Mutating a minibinder against a DUF6457 domain-containing protein

The target is a DUF6457 domain-containing protein from Actinomycetes.

Target sequence: MADHDGRNCSGDKAGKPPASEAEKMRIMHLWLEAVCHELNVDPDLLNDIAQPALGLISDVAHGPSRPGAPMTALALGLATQPGEGREEIASRITRLVQLARTWEAPTP

Starting binder sequence: MSEDASDEFAEELADFIEEVAEKYRNGELTREEVAGAVAEFIERWEEENDDDDDDEELKLASLLAFLLGVVLNSS

Folding the sequences together gives this model.
């Protein structure tokens, strides 16, 4: 749509167009890739599972517990063993999605 | 809320993740201490953003937490 990027125009400090959803996701992935670099983690691992992980995060946040979503993601990372790839992680994601969609808060 | 999703939250979260991962790799924190610190960070964030319906911050926080978990298990 907009065929002018403005990246070489230096001085385009105002009037920045609103970021599209795709642009926000692209920036998020670039940022997370930089974080992976700083932490010495393979960014391909994150990129491979980001979409199914985001689905799980949404299911947890809108079902069992919104603050539970990042804690569930932490647990997913803790369960990831060295050498595991997309298939092992995606399988866990599928099982956690099923749990999130059927989970009921315990009665005190 | 635009302010709760601003650069402040993202920067604070990234700094927190980097610091905790570094301390874990250095042996200064155990896995349990890291998990506790993350839980407290998320709890504080939830208190400040009780009515946050924007999933973008939540998604960022969750993917960073996933990376932290991987780091804790890969070293």
């Amino acid at each position: 749509m907009a065929d002018h990027d403005g990246r070489n125009c230096s001085g385009d400090k105002a009037g920045k167009p609103p970021a599209s959803e795709a642009e926000k996701m692209r920036i998020m992935h670039l940022w997370l890739e930089a974080v992976c670099h700083e932490l010495n983690v393979d960014p391909d691992l994150l990129n491979d599972i980001a979409q199914p992980a985001l689905g799980l995060i949404s299911d947890v946040a809108h079902g069992p517990s919104r603050p539970g979503a990042p804690m569930t993601a932490l647990a997913l990372g803790l369960a990831t063993q060295p050498g595991e790839g997309r298939e092992e992680i995606a399988s866990r994601i599928t099982r956690l999605v099923q749990l999130a969609r059927t989970w009921e808060a315990p009665t005190p | 809320m635009s302010e709760d999703a601003s650069d402040e939250f993202a920067e604070e979260l990234a700094d927190f993740i980097e610091e905790v991962a570094e301390k874990y790799r250095n042996g200064e924190l155990t896995r349990e201490e890291v998990a506790g610190a993350v839980a407290e960070f998320i709890e504080r964030w939830e208190e400040e953003n009780d009515d946050d319906d924007d999933d973008e911050e939540l998604k960022l926080a969750s993917l960073l937490a996933f990376l932290l978990g991987v780091v804790l298990n890969s070293s």

All structures and effects described here come from computer prediction, not measurement.

Round 1. The starting binder, our first parent, receives E46K, E56S, L64E and L68I. Its E46 touches target P67, E56 sits near the like-charged target E21, L64 meets target L32 and V35, and L68 meets target L74. Together, the mutations lower the predicted affinity. No reliable pose emerges, but placing a charged glutamate against a hydrophobic patch is a plausible cost. The parent stays.

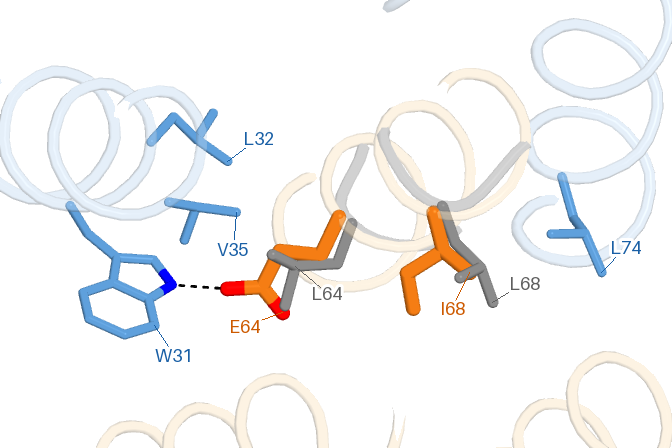
L64E and L68I beside target W31, L32, V35 and L74, with old side chains gray, new ones orange and target residues blue. These views use one predicted model apiece and draw its polar contacts as dashes; the description keeps to bonds found in a majority of the models.

Round 2. The mutations are R25H, D55G, V70L and L72N. Binder R25 grazes target E38 and L39, D55 forms a salt bridge with target R66, V70 meets target V41, L45, G77 and T80, and L72 touches target L78. This variant is predicted to bind far worse and is dropped. Its placement is uncertain, though removing both a salt bridge and a hydrophobic contact could explain the loss.

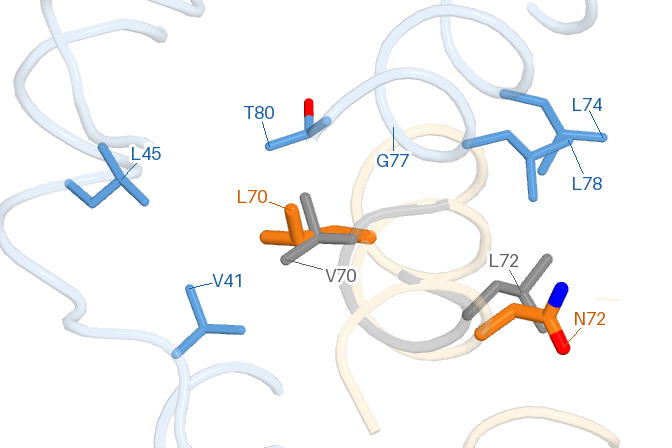
V70L and L72N near target V41, L45, L78 and T80.

Round 3. Next come E18L, E56F and L67I. Binder E18 and E56 lie near target E38 and E21 respectively, while L67 touches target V35, C36 and L46. Following these mutations, the binder is predicted to bind more strongly and becomes the parent. L18 meets target E38 and L39, F56 meets target K24 and M28, and I67 adds target L32 and V41. Trading charge repulsion for packing probably helps, though no mutation is tested alone.

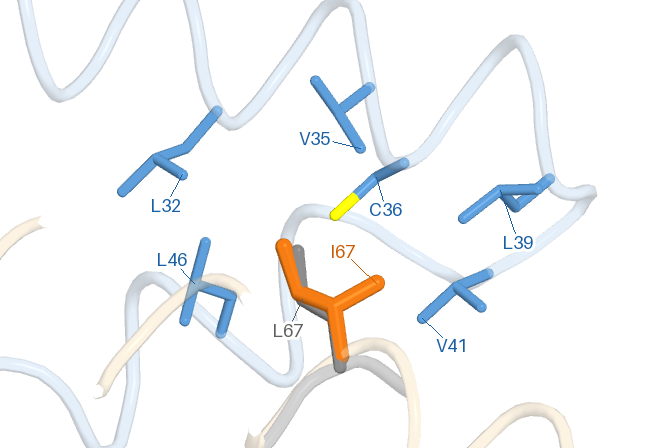
L67I among target L32, V35, C36, V41 and L46.

Round 4. This round combines S6Y, I67W and S75Y. Binder S6 has no steady partner, I67 sits among target L32, V35, C36, V41 and L46, and S75 touches target P82. The mutations sharply reduce predicted affinity, so the parent stands. Y6 reaches target K24 and I27, Y75 only brushes target L39, and W67 loses target L32 and V35. Tryptophan may be too bulky here, since binder V70 also loses target V41 and L45.

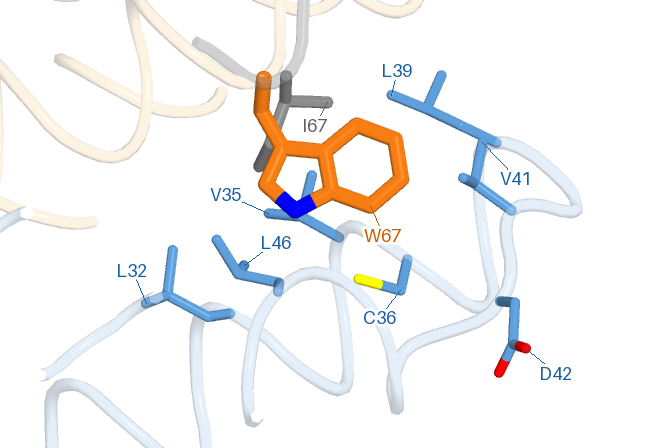
I67W with target L32, V35, C36, V41 and L46.

Round 5. R25N, S62Y and L64I go in together. In the parent, R25 hydrogen-bonds to the backbone of target L39, S62 lies against target I57 and P70, and L64 touches target L32 and V35. The modelled interface is far worse, and the variant is discarded. With no dependable pose, one guess is that tyrosine overfills the space serine occupies.

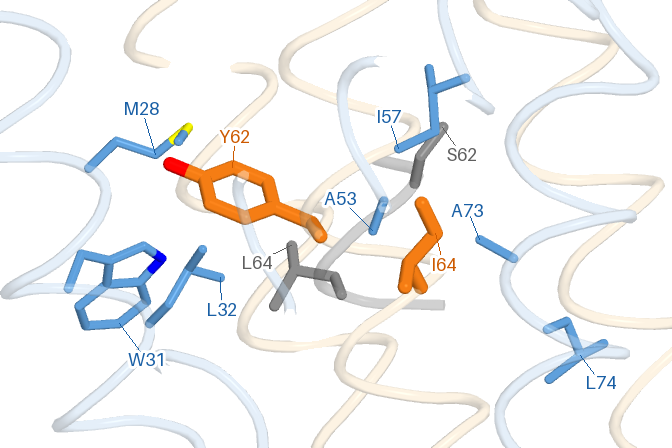
S62Y and L64I laid onto the parent's pose, near target W31, L32, I57 and A73.

Round 6. The pair here is A65Y and F66S. Binder A65 touches target P70 and L74, while F66 nestles among target L46, I49, A73, L76, G77 and I89. After the change, predicted binding is weaker, and the parent is kept. Y65 retains alanine's partners, but S66 reaches only target A73, which suggests that a hydrophobic pocket is left largely empty.

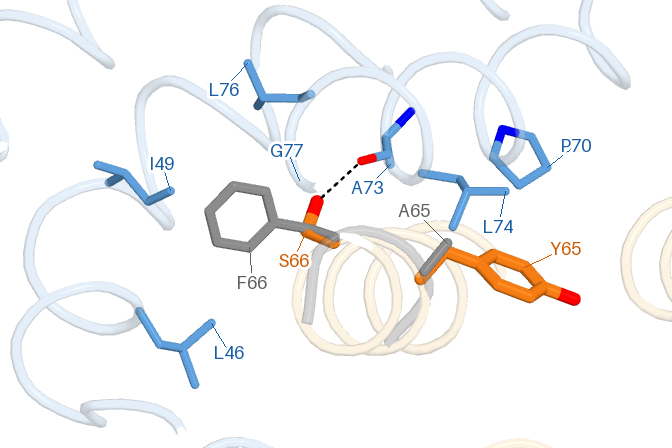
F66S and A65Y among target L46, I49, P70, A73 and L74.

Round 7. E46K is paired with L72Q. In this parent, E46 forms a salt bridge with target R66, and L72 rests on target L78. The pair gives a much lower predicted affinity and is set aside. The pose is unresolved, but lysine would be expected to repel the arginine, and polar glutamine may suit the target's leucine poorly.

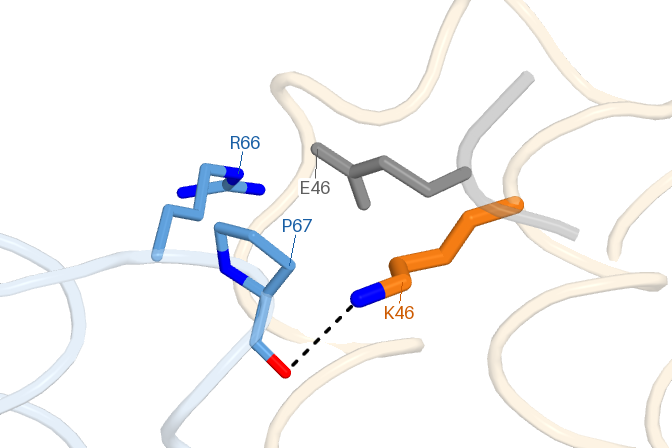
E46K beside target R66 and P67.

Round 8. The binder takes E46D, S62H and L63E. Its E46 pairs with target R66, S62 touches target I57 and P70, and L63 spans target L32, L54 and I57. This variant is modelled to bind far worse, leaving the parent in place. D46 keeps the salt bridge, H62 meets target A53, I57 and A73, and E63 retains only target L32. Charge in a hydrophobic site is a likely cost, perhaps alongside crowding by histidine.

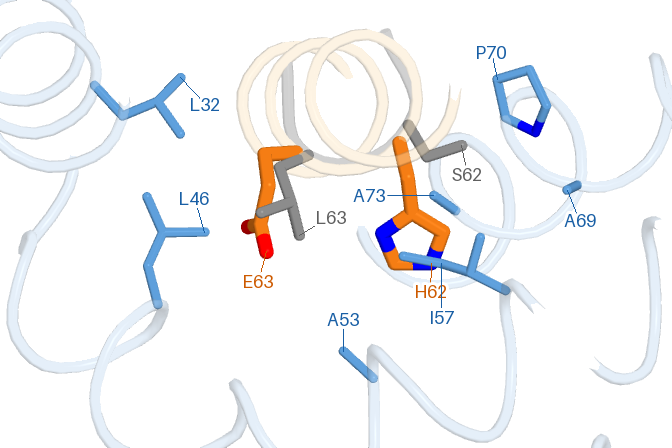
S62H and L63E near target L32, A53, I57, P70 and A73.

Round 9. Now the mutations are E46F and L60E, replacing the binder glutamate paired with target R66 and the leucine lying on target M28 and L32. With both, predicted binding is stronger, and this becomes the parent. F46 lies against target R66 and P67, while E60 touches target M28 and W31. An aromatic ring can pack well against arginine and proline, which may outweigh the lost salt bridge, but the two mutations' effects cannot be separated.

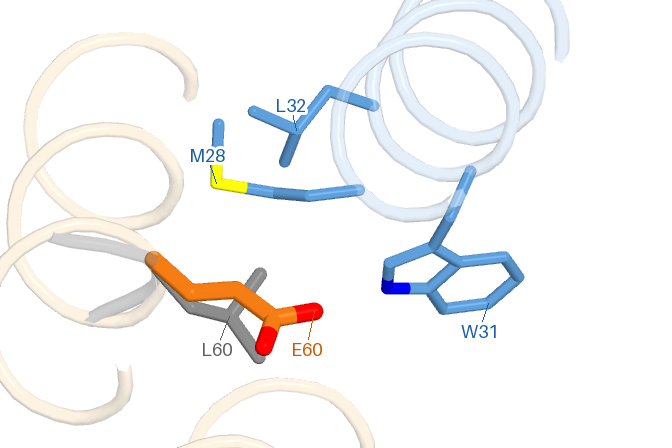
L60E beside target M28, W31 and L32.

Round 10. This round tries I17V, I67L and N73A. Binder I17 grazes target L39, I67 contacts target L32, V35, C36 and V41, and N73 hydrogen-bonds to the backbone of target L78 and T80. The set lowers computed affinity and is not kept. L67 touches just target C36 and L46, while A73 still meets target L78 but loses the hydrogen bonds. Either change could contribute.

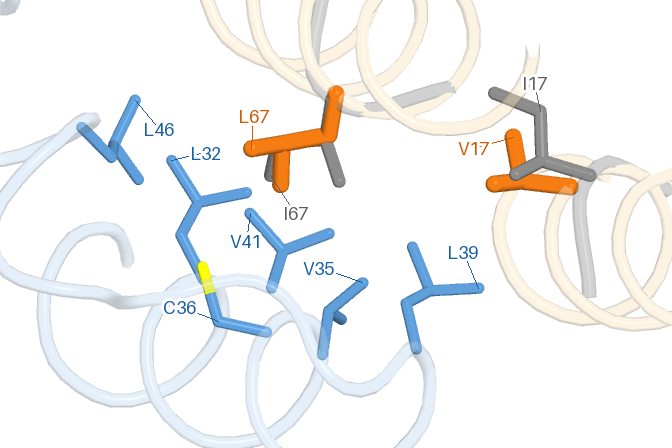
I67L and I17V near target L32, V35, C36, L39 and L46.

Round 11. D55W comes with V70A. Binder D55 hydrogen-bonds to target H62 and pairs with target R66, while V70 touches target V41 and L45. The predicted interface is far weaker, so the parent remains. W55 spreads over target I57, S58, A61 and H62, and A70 makes only glancing contacts. The new packing apparently cannot repay the lost polar bonds and the smaller side chain at binder position 70.

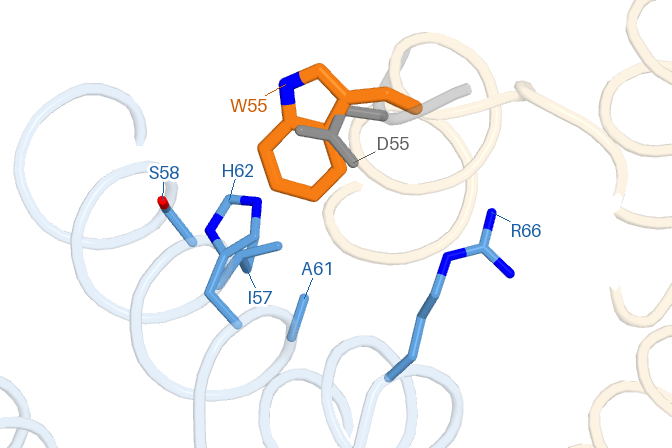
D55W with target I57, S58, A61, H62 and R66.

Round 12. F46Q and L68Y alter the binder ring lying on target R66 and P67 and the leucine touching target L74. Following them, the binder is predicted to bind much more weakly, and neither is retained. No trustworthy pose shows why, although losing the ring's packing or crowding target L74 are both possible.

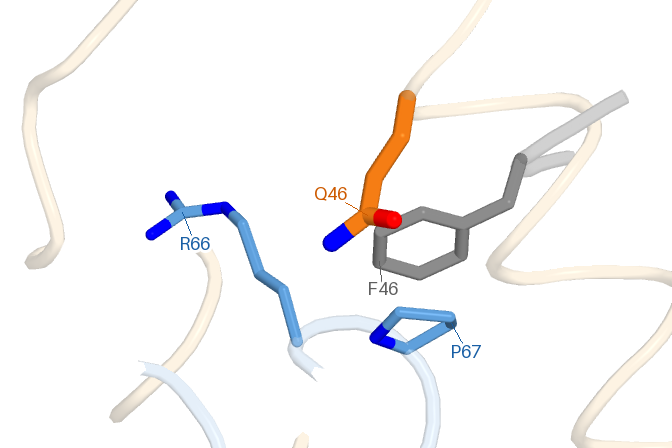
F46Q next to target R66 and P67.

Round 13. The mutations are R31Y, E60K, L68S and L72K. Binder R31 brushes target L78, E60 touches target M28 and W31, and L68 and L72 cover target L74 and L78 respectively. Together they cut predicted affinity steeply, and the parent carries on. The new contacts are uncertain, but swapping two leucines for polar residues probably sacrifices hydrophobic packing.

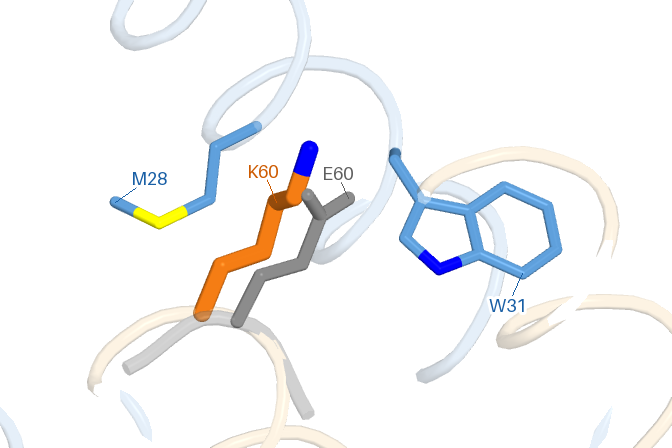
E60K beside target M28 and W31.

Round 14. Next are A21M, L58W and S62Y. Binder A21 grazes target L39, L58 touches target A69 and P70, and S62 meets target I57 and P70. This variant is expected to bind far worse and is dropped. It cannot be placed reliably. All three side chains grow, and S62Y also features in round 5, so crowding is a reasonable suspicion.

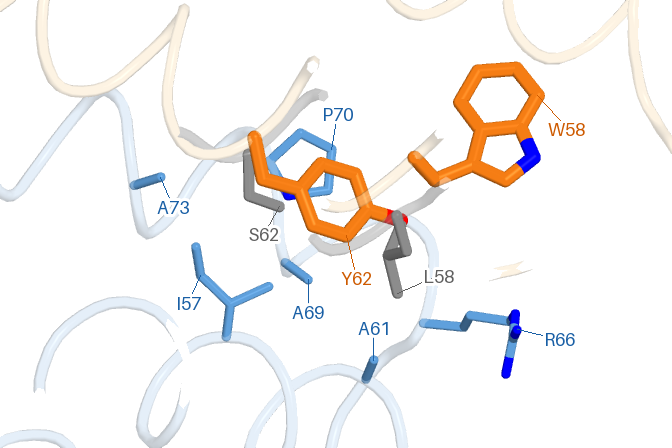
S62Y and L58W near target I57, A61, R66, A69 and P70.

Round 15. L18Q and F56I change the binder leucine on target L39 and the phenylalanine on target K24, M25 and M28. Afterwards, modelled binding is much weaker, and the parent stays. Q18 has no steady contact, whereas I56 keeps the same partners. The loss may reflect the missing leucine contact, poorer coverage without the ring, or both.

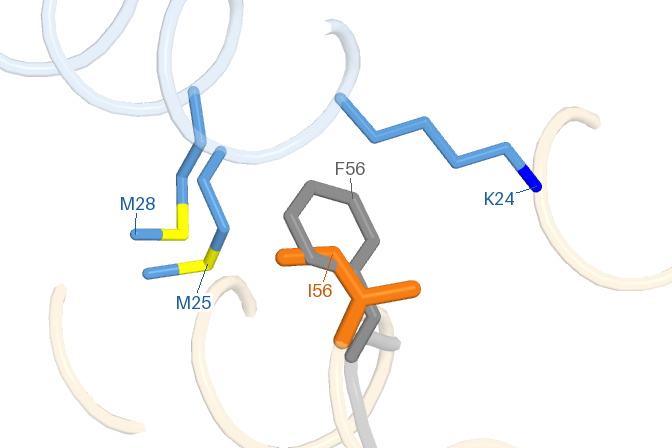
F56I against target K24, M25 and M28.

Round 16. This round combines D52K, D53I, L58I and V70L. Binder D52 has no steady partner, D53 makes a backbone hydrogen bond to target R66, L58 touches target A69 and P70, and V70 meets target V41 and L45. The set improves predicted affinity, giving a new parent. K52 remains free, I53 keeps the backbone bond, I58 shifts to target A61 and R66, and L70 contacts target L45, G77 and T80. Binder D50 gains a salt bridge and a backbone hydrogen bond to target R66, so a closer grip on that arginine may contribute.

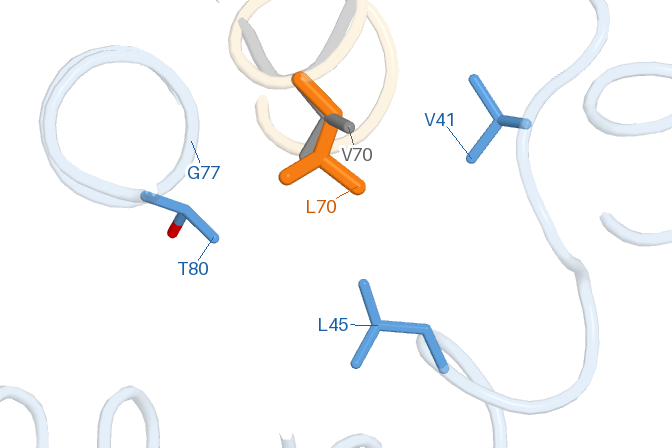
V70L among target V41, L45, G77 and T80.

Round 17. R31K, I42A and L64Y go in together. Binder R31 rests on target L78, I42 on target P70 and M71, and L64 on target L32 and V35. The computed interface is far worse, and the parent is retained. K31 loses its contact, A42 only skims target M71, and Y64 hydrogen-bonds to target W31 but leaves target V35. Lost packing seems to outweigh the new bond.

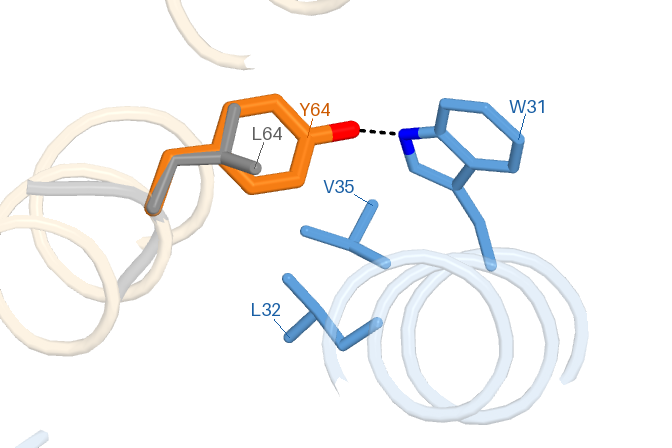
L64Y beside target W31, L32 and V35.

Round 18. The binder takes L18K, L64F and F66Q. Its L18 touches target E38 and L39, L64 meets target L32 and V35, and F66 fills the pocket around target L46 and I49. Following these mutations, predicted binding is much weaker, and none is kept. K18 makes only faint contacts, F64 adds target W31, and Q66 reaches just target A73 and L76. As in round 6, an underfilled pocket is a likely contributor.

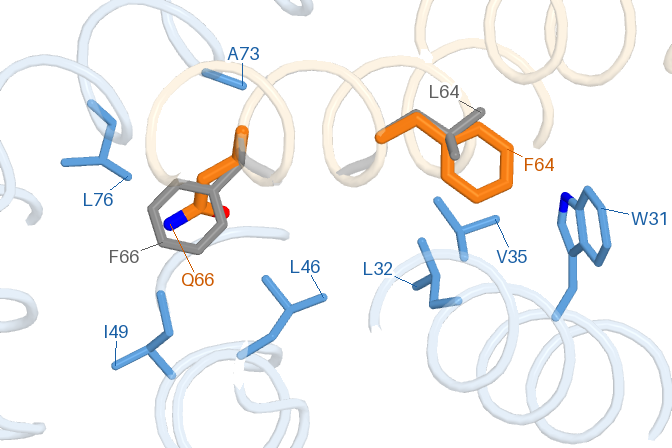
F66Q and L64F near target W31, L32, L46, I49, A73 and L76.

The best design is the parent from round 16, predicted to bind far better than the start, with a confidently modelled interface. It carries E18L, E46F, D52K, D53I, E56F, L58I, L60E, L67I and V70L.

Final binder sequence: MSEDASDEFAEELADFILEVAEKYRNGELTREEVAGAVAEFIERWFEENDDKIDDFEIKEASLLAFILGLVLNSS

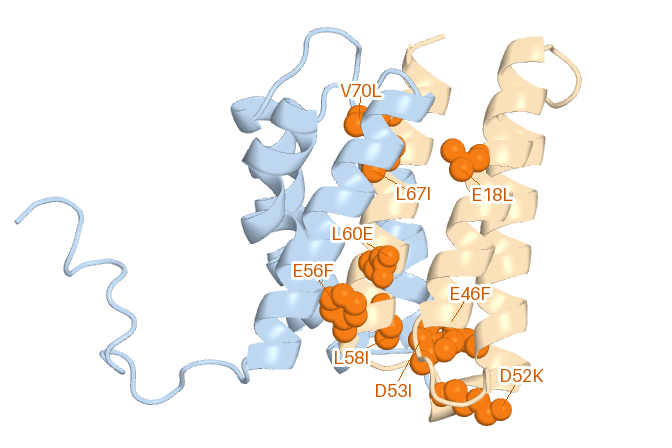
The whole final complex, with the target pale blue, the binder pale orange and side chains that differ from the start as orange spheres.

What does this target want? The predictions favor a hydrophobic face on the binder's third helix: F66 in the pocket lined by target L46, I49, A73 and L76, then L63, L64 and I67 around target L32, and L68, L70 and L72 against target L74, L45 and L78 respectively. At the edges, they favor binder L18 and F56 over glutamates near the target's acidic residues, and binder I42 on target P70 and M71. Around target R66, they favor the binder's aromatic F46 together with acidic D50 and D55, while binder N73 supplies hydrogen bonds to the target backbone. Glutamate is accommodated at binder position 60.

Because the mutations come in groups, advice on single positions is inference. On the binder, the predictions argue against charge at 63 or 64, polar replacements at 18, 66 or 72, lysine at 46, large rings at 62, 64 or 67, and trimming 42 or 70 to alanine.